Mutating a minibinder against a DUF86 domain-containing protein

An arginine on one of the target's helices sits between a methionine and a second arginine, in a site that mixes charged and nonpolar side chains. The target is a DUF86 domain-containing protein from an unclassified Microbacterium, and the binder has 65 residues. All structures and effects on binding here are computed, not measured.

Target sequence: MTRAPRDRLLDMLASCDAIADHINRDDTDEGILFDALRMRLLEIGEAAKDLPTGLTDTEPEIPWSMIIRTRDRLAHHYFDTTHAIVFEAAHHEVPVLAQAVHRMLAVLDEA

Starting binder: MSERQRELVAKLAALMRANRANVRAFKAMRRPSREDVRRYKATKAELNRQFSEASDELERIDRAQ

This is the structural model for those sequences.
């Protein structure tokens, strides 16, 4: 195991927070915004990929397989074919994920 | 971007929305039955399968370009 699960969760949370910040700015060029959101979603998927199932099972409503599959898709950098899923995830999935990550961190702290 | 690529991208986004709707509906149940749990899990699995299938096809098209 090369990275502790807690470190992976902290990386995910930092990326979720960065996405929220990017979305809340109204002075960012749309192409720059897309690139920033895409990078943060890649980071989230990379961190999630090797989370222990004991942790991901505590948040079964989170679409872990879709998150990981989306990371695989974004790694190929096809703007036209990723735009809708990047913005859908960033606006509608990431806030829910951030709350789940907070709960998962609490689970680790209690163990 | 081809018509097929547009369809697949729209489908991926719609599957993400459908998954959220399935979660919301399940969480709104006060006392889900065994059948409610089975239906929720089956819907989740089917949405994941469709997401993977659409993702794979889109990848094949993207590689051909």
């Amino acid at each position: 195991m090369t990275r502790a699960p807690r470190d992976r969760l902290l990386d995910m949370l930092a990326s979720c927070d960065a996405i929220a910040d990017h979305i809340n700015r109204d002075d960012t060029d749309e192409g720059i915004l897309f690139d920033a959101l895409r990078m943060r979603l890649l980071e989230i998927g990379e961190a999630a990929k090797d989370l222990p199932t004991g942790l991901t099972d505590t948040e079964p409503e989170i679409p872990w397989s879709m998150i990981i599959r989306t990371r695989d898709r974004l790694a190929h950098h096809y703007f036209d074919t990723t735009h809708a899923i990047v913005f859908e995830a960033a606006h509608h999935e990431v806030p829910v994920l951030a709350q789940a990550v907070h709960r998962m961190l609490a689970v680790l702290d209690e163990a | 971007m081809s018509e097929r690529q547009r369809e697949l991208v729209a489908k991926l986004a719609a599957l993400m929305r459908a998954n959220r709707a399935n979660v919301r509906a399940f969480k709104a149940m006060r006392r889900p039955s065994r059948e409610d749990v089975r239906r929720y899990k089956a819907t989740k699995a089917e949405l994941n399968r469709q997401f993977s299938e659409a993702s794979d096809e889109l990848e094949r098209i993207d590689r051909a370009q």

The binder's first helix runs past target Thr81, Ile85, Glu88 and Glu61, while its second faces Met66, Arg69 and Arg73. Every mutation is made in the binder and compared with the reference, the best design so far.

Binding with leucine 58 to arginine, in the second helix, is predicted to be severely impaired. Leu58 rests against target Arg73 and Thr81, whereas the mutant cannot be placed reliably on the target. A positive charge beside Arg73 is a plausible cause.

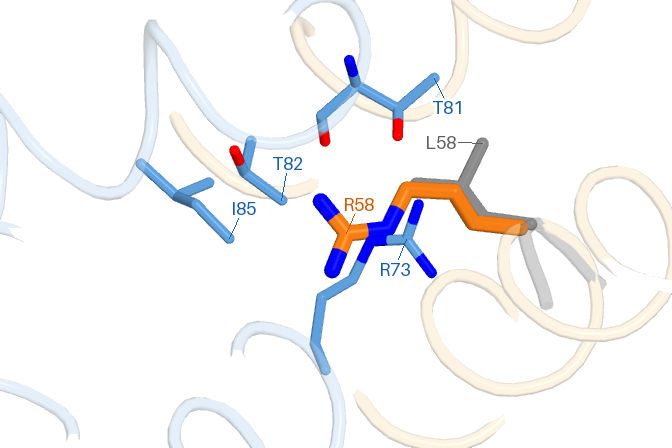
Leucine 58 to arginine, laid onto the reference pose near target Arg73, Thr81 and Ile85, with the old side chain gray, the new one orange and target residues blue. In every panel, a dashed line is a polar contact in that particular model; the discussion ignores those that don't recur across predictions.

Predicted affinity after glutamate 59 to valine stands far below that of the reference. Glu59, on the same helix, forms a salt bridge with target Arg73 and a hydrogen bond with His76. Valine can make neither and only leans on His77, suggesting that the carboxylate matters.

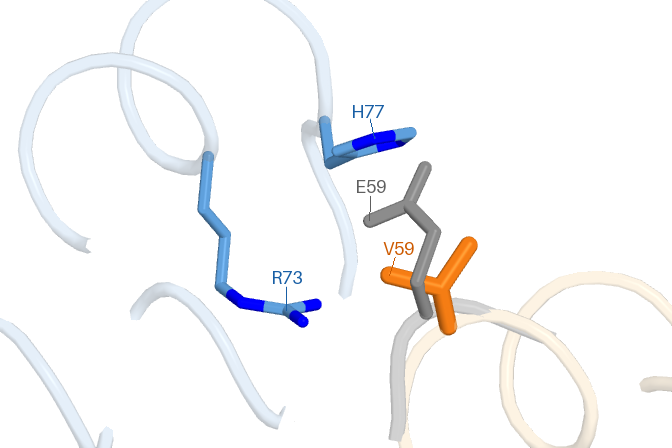
Glutamate 59 to valine near target Arg73 and His77, with the old binder laid onto the new pose.

If aspartate 62 to lysine is introduced, the computed verdict is a large impairment. Near the binder's C-terminus, Asp62 pairs with target Arg73, hydrogen-bonds to Thr81 and touches Tyr78. Lysine keeps only Tyr78, and binder Glu59 also loses its bridge to Arg73. The reversed charge probably repels that arginine.

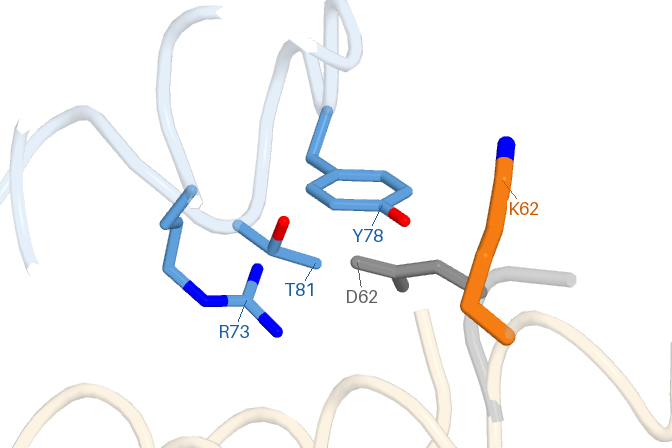
Aspartate 62 to lysine near target Arg73, Tyr78 and Thr81.

Modelled binding with arginine 20 to valine, in the first helix, is much weaker. Arg20 bridges to target Glu88 and Glu93 and lies against His92. Valine merely grazes Glu61, and binder Leu12 and Met16 leave target Ile85. It likely lacks the reach and charge this acidic patch favors.

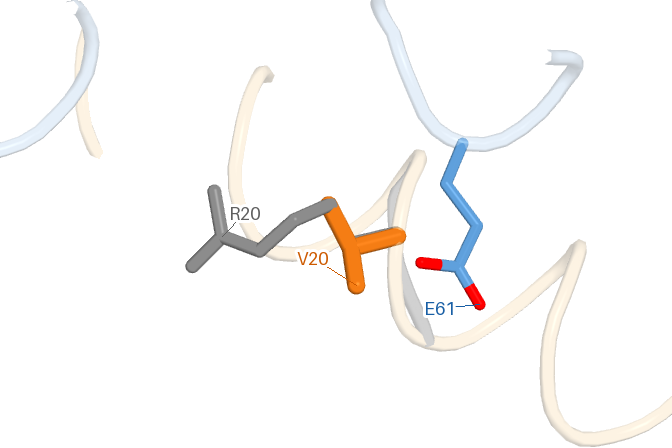
Arginine 20 to valine near target Glu61, with the old binder laid onto the new pose.

Expected affinity after aspartate 56 to tyrosine falls below that of the reference. Asp56, in the second helix, forms a salt bridge with target Arg69, while tyrosine finds no lasting partner. Binder Ser52 picks up a hydrogen bond to Arg69, apparently too little to replace the charge pair.

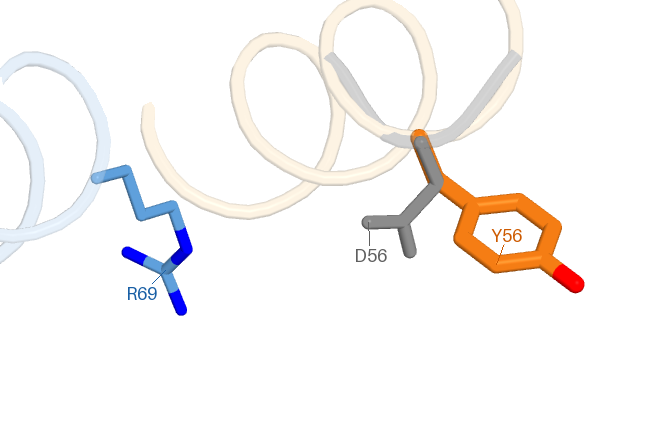
Aspartate 56 to tyrosine near target Arg69.

With glutamate 59 to tyrosine, the predicted verdict is impairment. Like valine, the ring settles against target His77 and gives up the bonds to Arg73 and His76. Contacts along the first helix also rearrange. Extra bulk does not appear to make up for the missing acid.

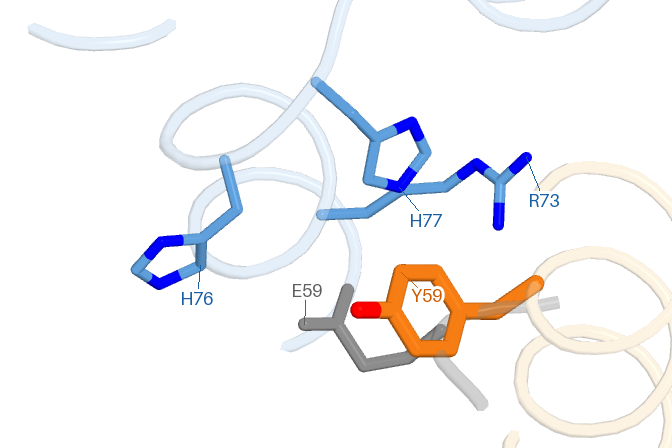
Glutamate 59 to tyrosine near target Arg73, His76 and His77.

Binding with serine 52 to aspartate is predicted to improve, and this mutant becomes the reference. Ser52 only brushes target Arg69, but aspartate forms a salt bridge with it, one helical turn from binder Asp56. The first helix shifts too: Val9 gains target Ile85, Ala13 gains Glu88, and Met16 moves toward Pro63. A similar shift accompanies tyrosine at 59, so the new charge pair is the likelier source of the gain.

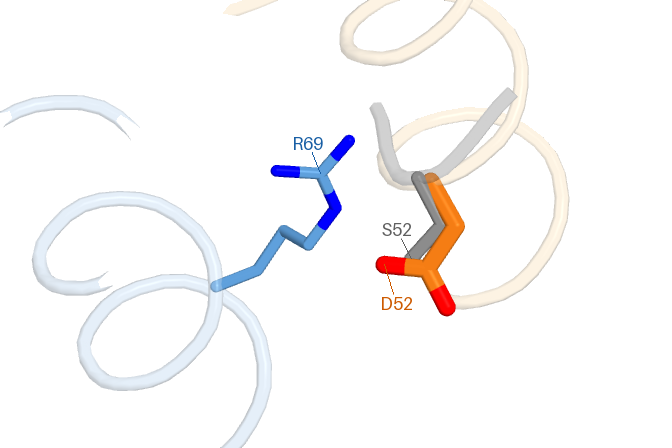
Serine 52 to aspartate near target Arg69.

Computed affinity after leucine 58 to lysine stands far below that of the new reference. As with arginine, no dependable pose emerges to replace the one with leucine against target Arg73 and Thr81. This spot seems inhospitable to long, positive side chains.

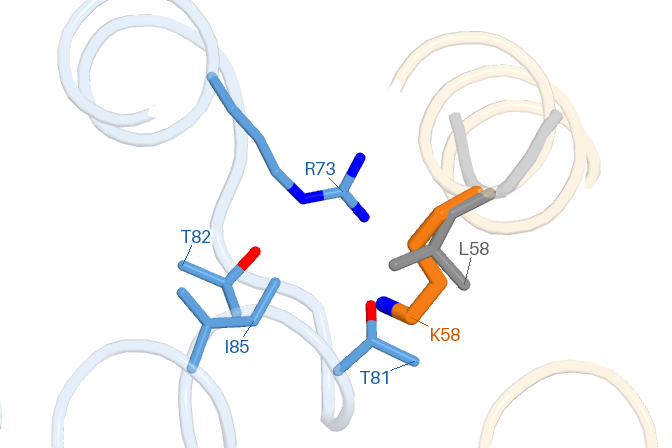
Leucine 58 to lysine, laid onto the reference pose near target Arg73, Thr81 and Ile85.

If leucine 58 to methionine is introduced, the modelled result is a large impairment. Methionine keeps target Arg73 and Thr81 and adds Ile85, but binder Val9 loses Ile85, Arg17 its bridge to Glu88, and Asn19 its bond to the Glu61 backbone. Charge alone therefore cannot explain this position, and leucine's compact, branched shape may be what seats both helices.

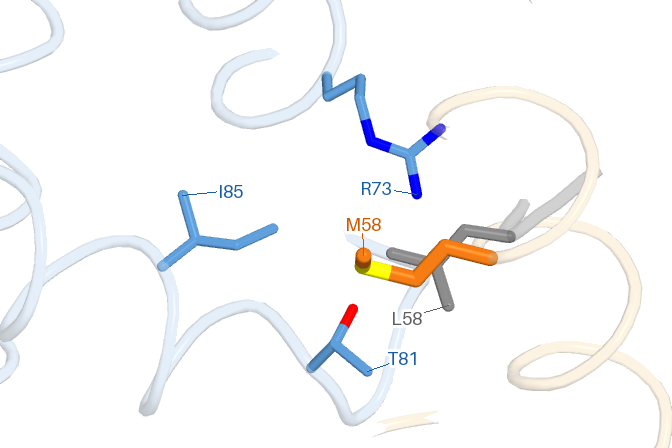
Leucine 58 to methionine near target Arg73, Thr81 and Ile85.

Predicted binding with glutamine 5 to glutamate is strongly impaired. Gln5, early in the first helix, lies against target Thr81, which glutamate hardly reaches, and binder Met16 leaves Pro63, Met66 and Glu93. The new charge may be unwelcome near target Asp80, though the contacts do not establish this.

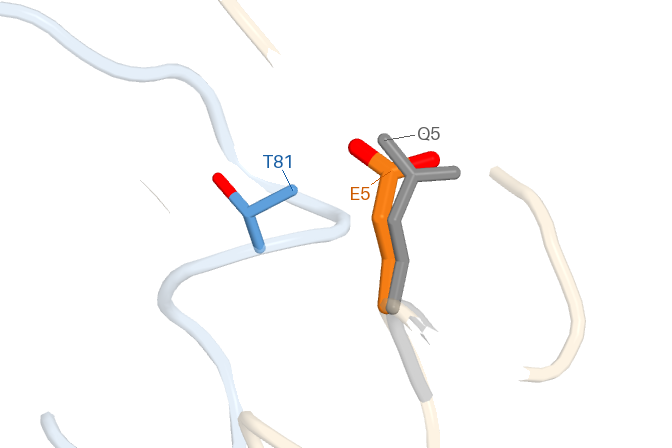
Glutamine 5 to glutamate near target Thr81, with the old binder laid onto the new pose.

Expected affinity after asparagine 19 to histidine rises above that of the reference, and the mutation is carried forward alongside Asp52. In the first helix, Asn19 hydrogen-bonds to the backbone of target Glu61 and touches Pro63. Histidine bonds to the Pro60 backbone instead and rests against both Glu61 and Pro63. Its ring seems to cover this loop better while still offering a hydrogen bond.

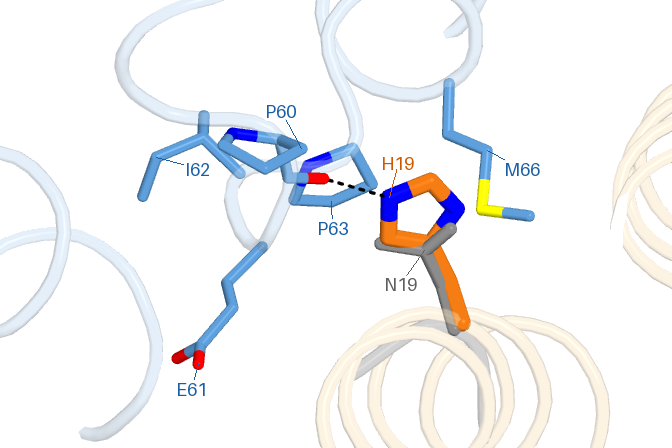
Asparagine 19 to histidine near target Pro60, Glu61, Pro63 and Met66.

With glutamate 59 to aspartate, the computed verdict is essentially no change, so Glu59 stays. In the current reference, it touches and hydrogen-bonds to target His77. The shorter aspartate trades that for salt bridges with Arg69 and Arg73. Taken with valine and tyrosine, this suggests that an acid matters here more than its exact partner.

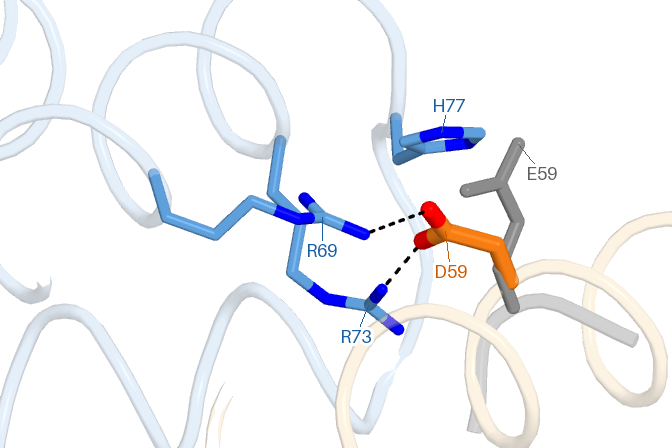
Glutamate 59 to aspartate near target Arg69, Arg73 and His77.

Binding with asparagine 48 to lysine is predicted to be preserved, and the mutation is not kept. In the second helix, a hydrogen bond to target Ser65 becomes a simple contact. Binder Glu59 gains a bridge to Arg69, while Ser55 loses a backbone hydrogen bond with Arg73. These changes may offset each other.

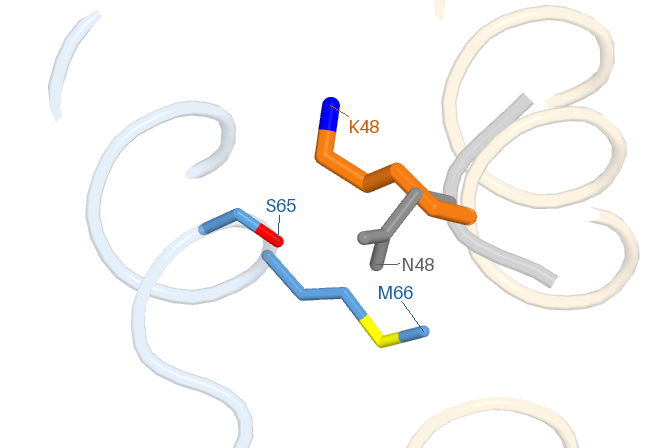
Asparagine 48 to lysine near target Ser65 and Met66.

Modelled affinity after arginine 20 to phenylalanine lies far below that of the reference. Arg20 now rests on target Glu61 and bridges to Glu93. Phenylalanine touches Glu61 and Val96 but cannot form the bridge, and binder Glu59 loses His77. With small and large nonpolar replacements both faring badly, the charge looks important.

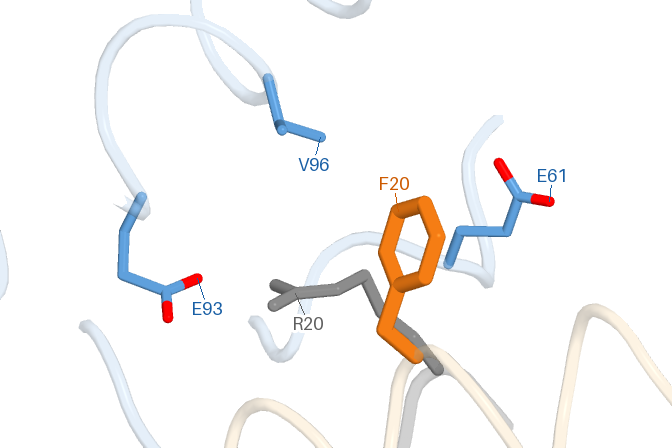
Arginine 20 to phenylalanine near target Glu61, Glu93 and Val96.

If histidine 19 to lysine is introduced, the predicted outcome is a large impairment. Lysine touches target Pro63 and Met66 but abandons Glu61 and the bond to Pro60, and binder Lys27 loses its bridge to Glu61. Asparagine and histidine both bond to this loop's backbone, which may be what anchors the helix.

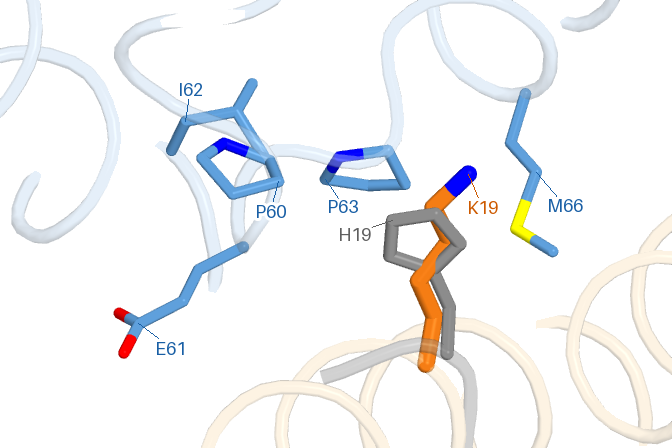
Histidine 19 to lysine near target Pro60, Glu61, Pro63 and Met66.

Computed binding with phenylalanine 51 to tryptophan is impaired. Phe51, in the second helix, sits against target Met66 and Arg69. Tryptophan keeps both and adds Thr70, so the contacts do not explain the loss, although the larger ring may crowd the site.

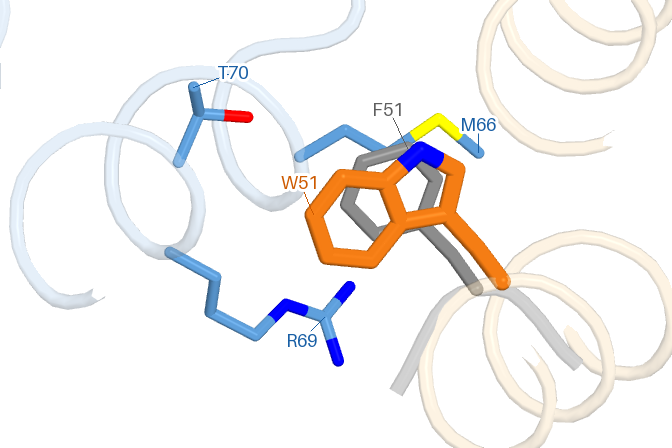
Phenylalanine 51 to tryptophan near target Met66, Arg69 and Thr70.

Predicted affinity after arginine 63 to lysine is about level with that of the reference, which stays in place. Both side chains only skim target His77 and Phe79, though binder Glu59 gains a bridge to Arg69. A conservative swap at the rim probably has little to disturb.

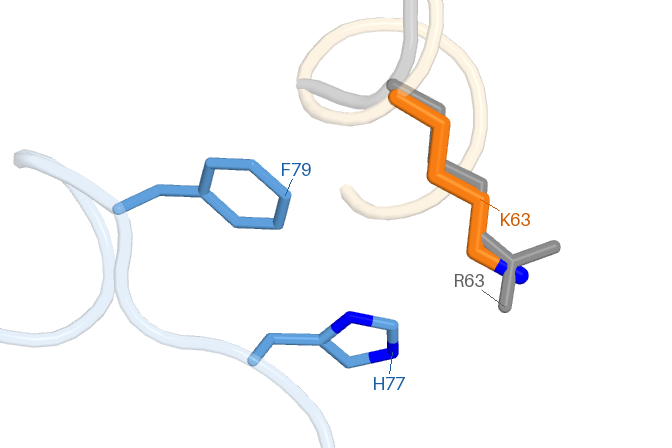
Arginine 63 to lysine near target His77 and Phe79.

The best design overall carries serine 52 to aspartate and asparagine 19 to histidine. It is predicted to bind far better than the start, with a confidently modelled interface.

Final binder: MSERQRELVAKLAALMRAHRANVRAFKAMRRPSREDVRRYKATKAELNRQFDEASDELERIDRAQ

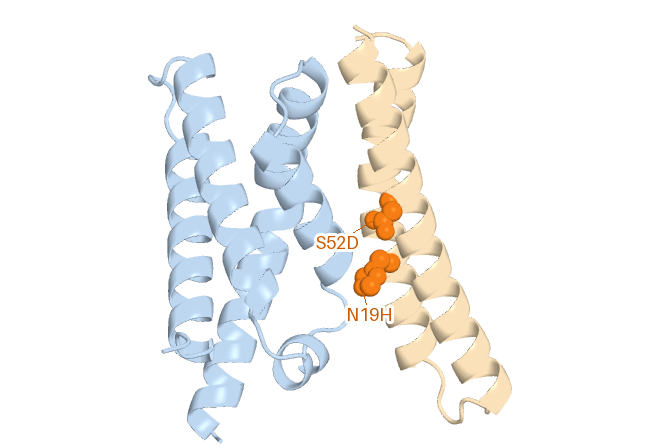
The final complex, with the target pale blue, the binder pale orange and side chains that differ from the start as orange spheres.

For this target, the predictions favor an acidic second helix: aspartates at binder positions 52 and 56 for target Arg69, aspartate at 62 for Arg73 and Thr81, and either acid at 59. Among these charges, they favor leucine at 58 against target Arg73 and Thr81, and phenylalanine at 51 against Met66. On the first helix, they favor histidine at 19 for the target's Pro60 to Pro63 loop, arginine at 20 for Glu93, and neutral glutamine at 5 beside Thr81. Binder positions 48 and 63 tolerate lysine.

The changes to avoid, by the same predictions, are positive charge at 58 or 62, lysine at 19, glutamate at 5, and uncharged replacements at 20, 56 or 59. Methionine at 58 and tryptophan at 51 are also disfavored, even though each touches more of the target.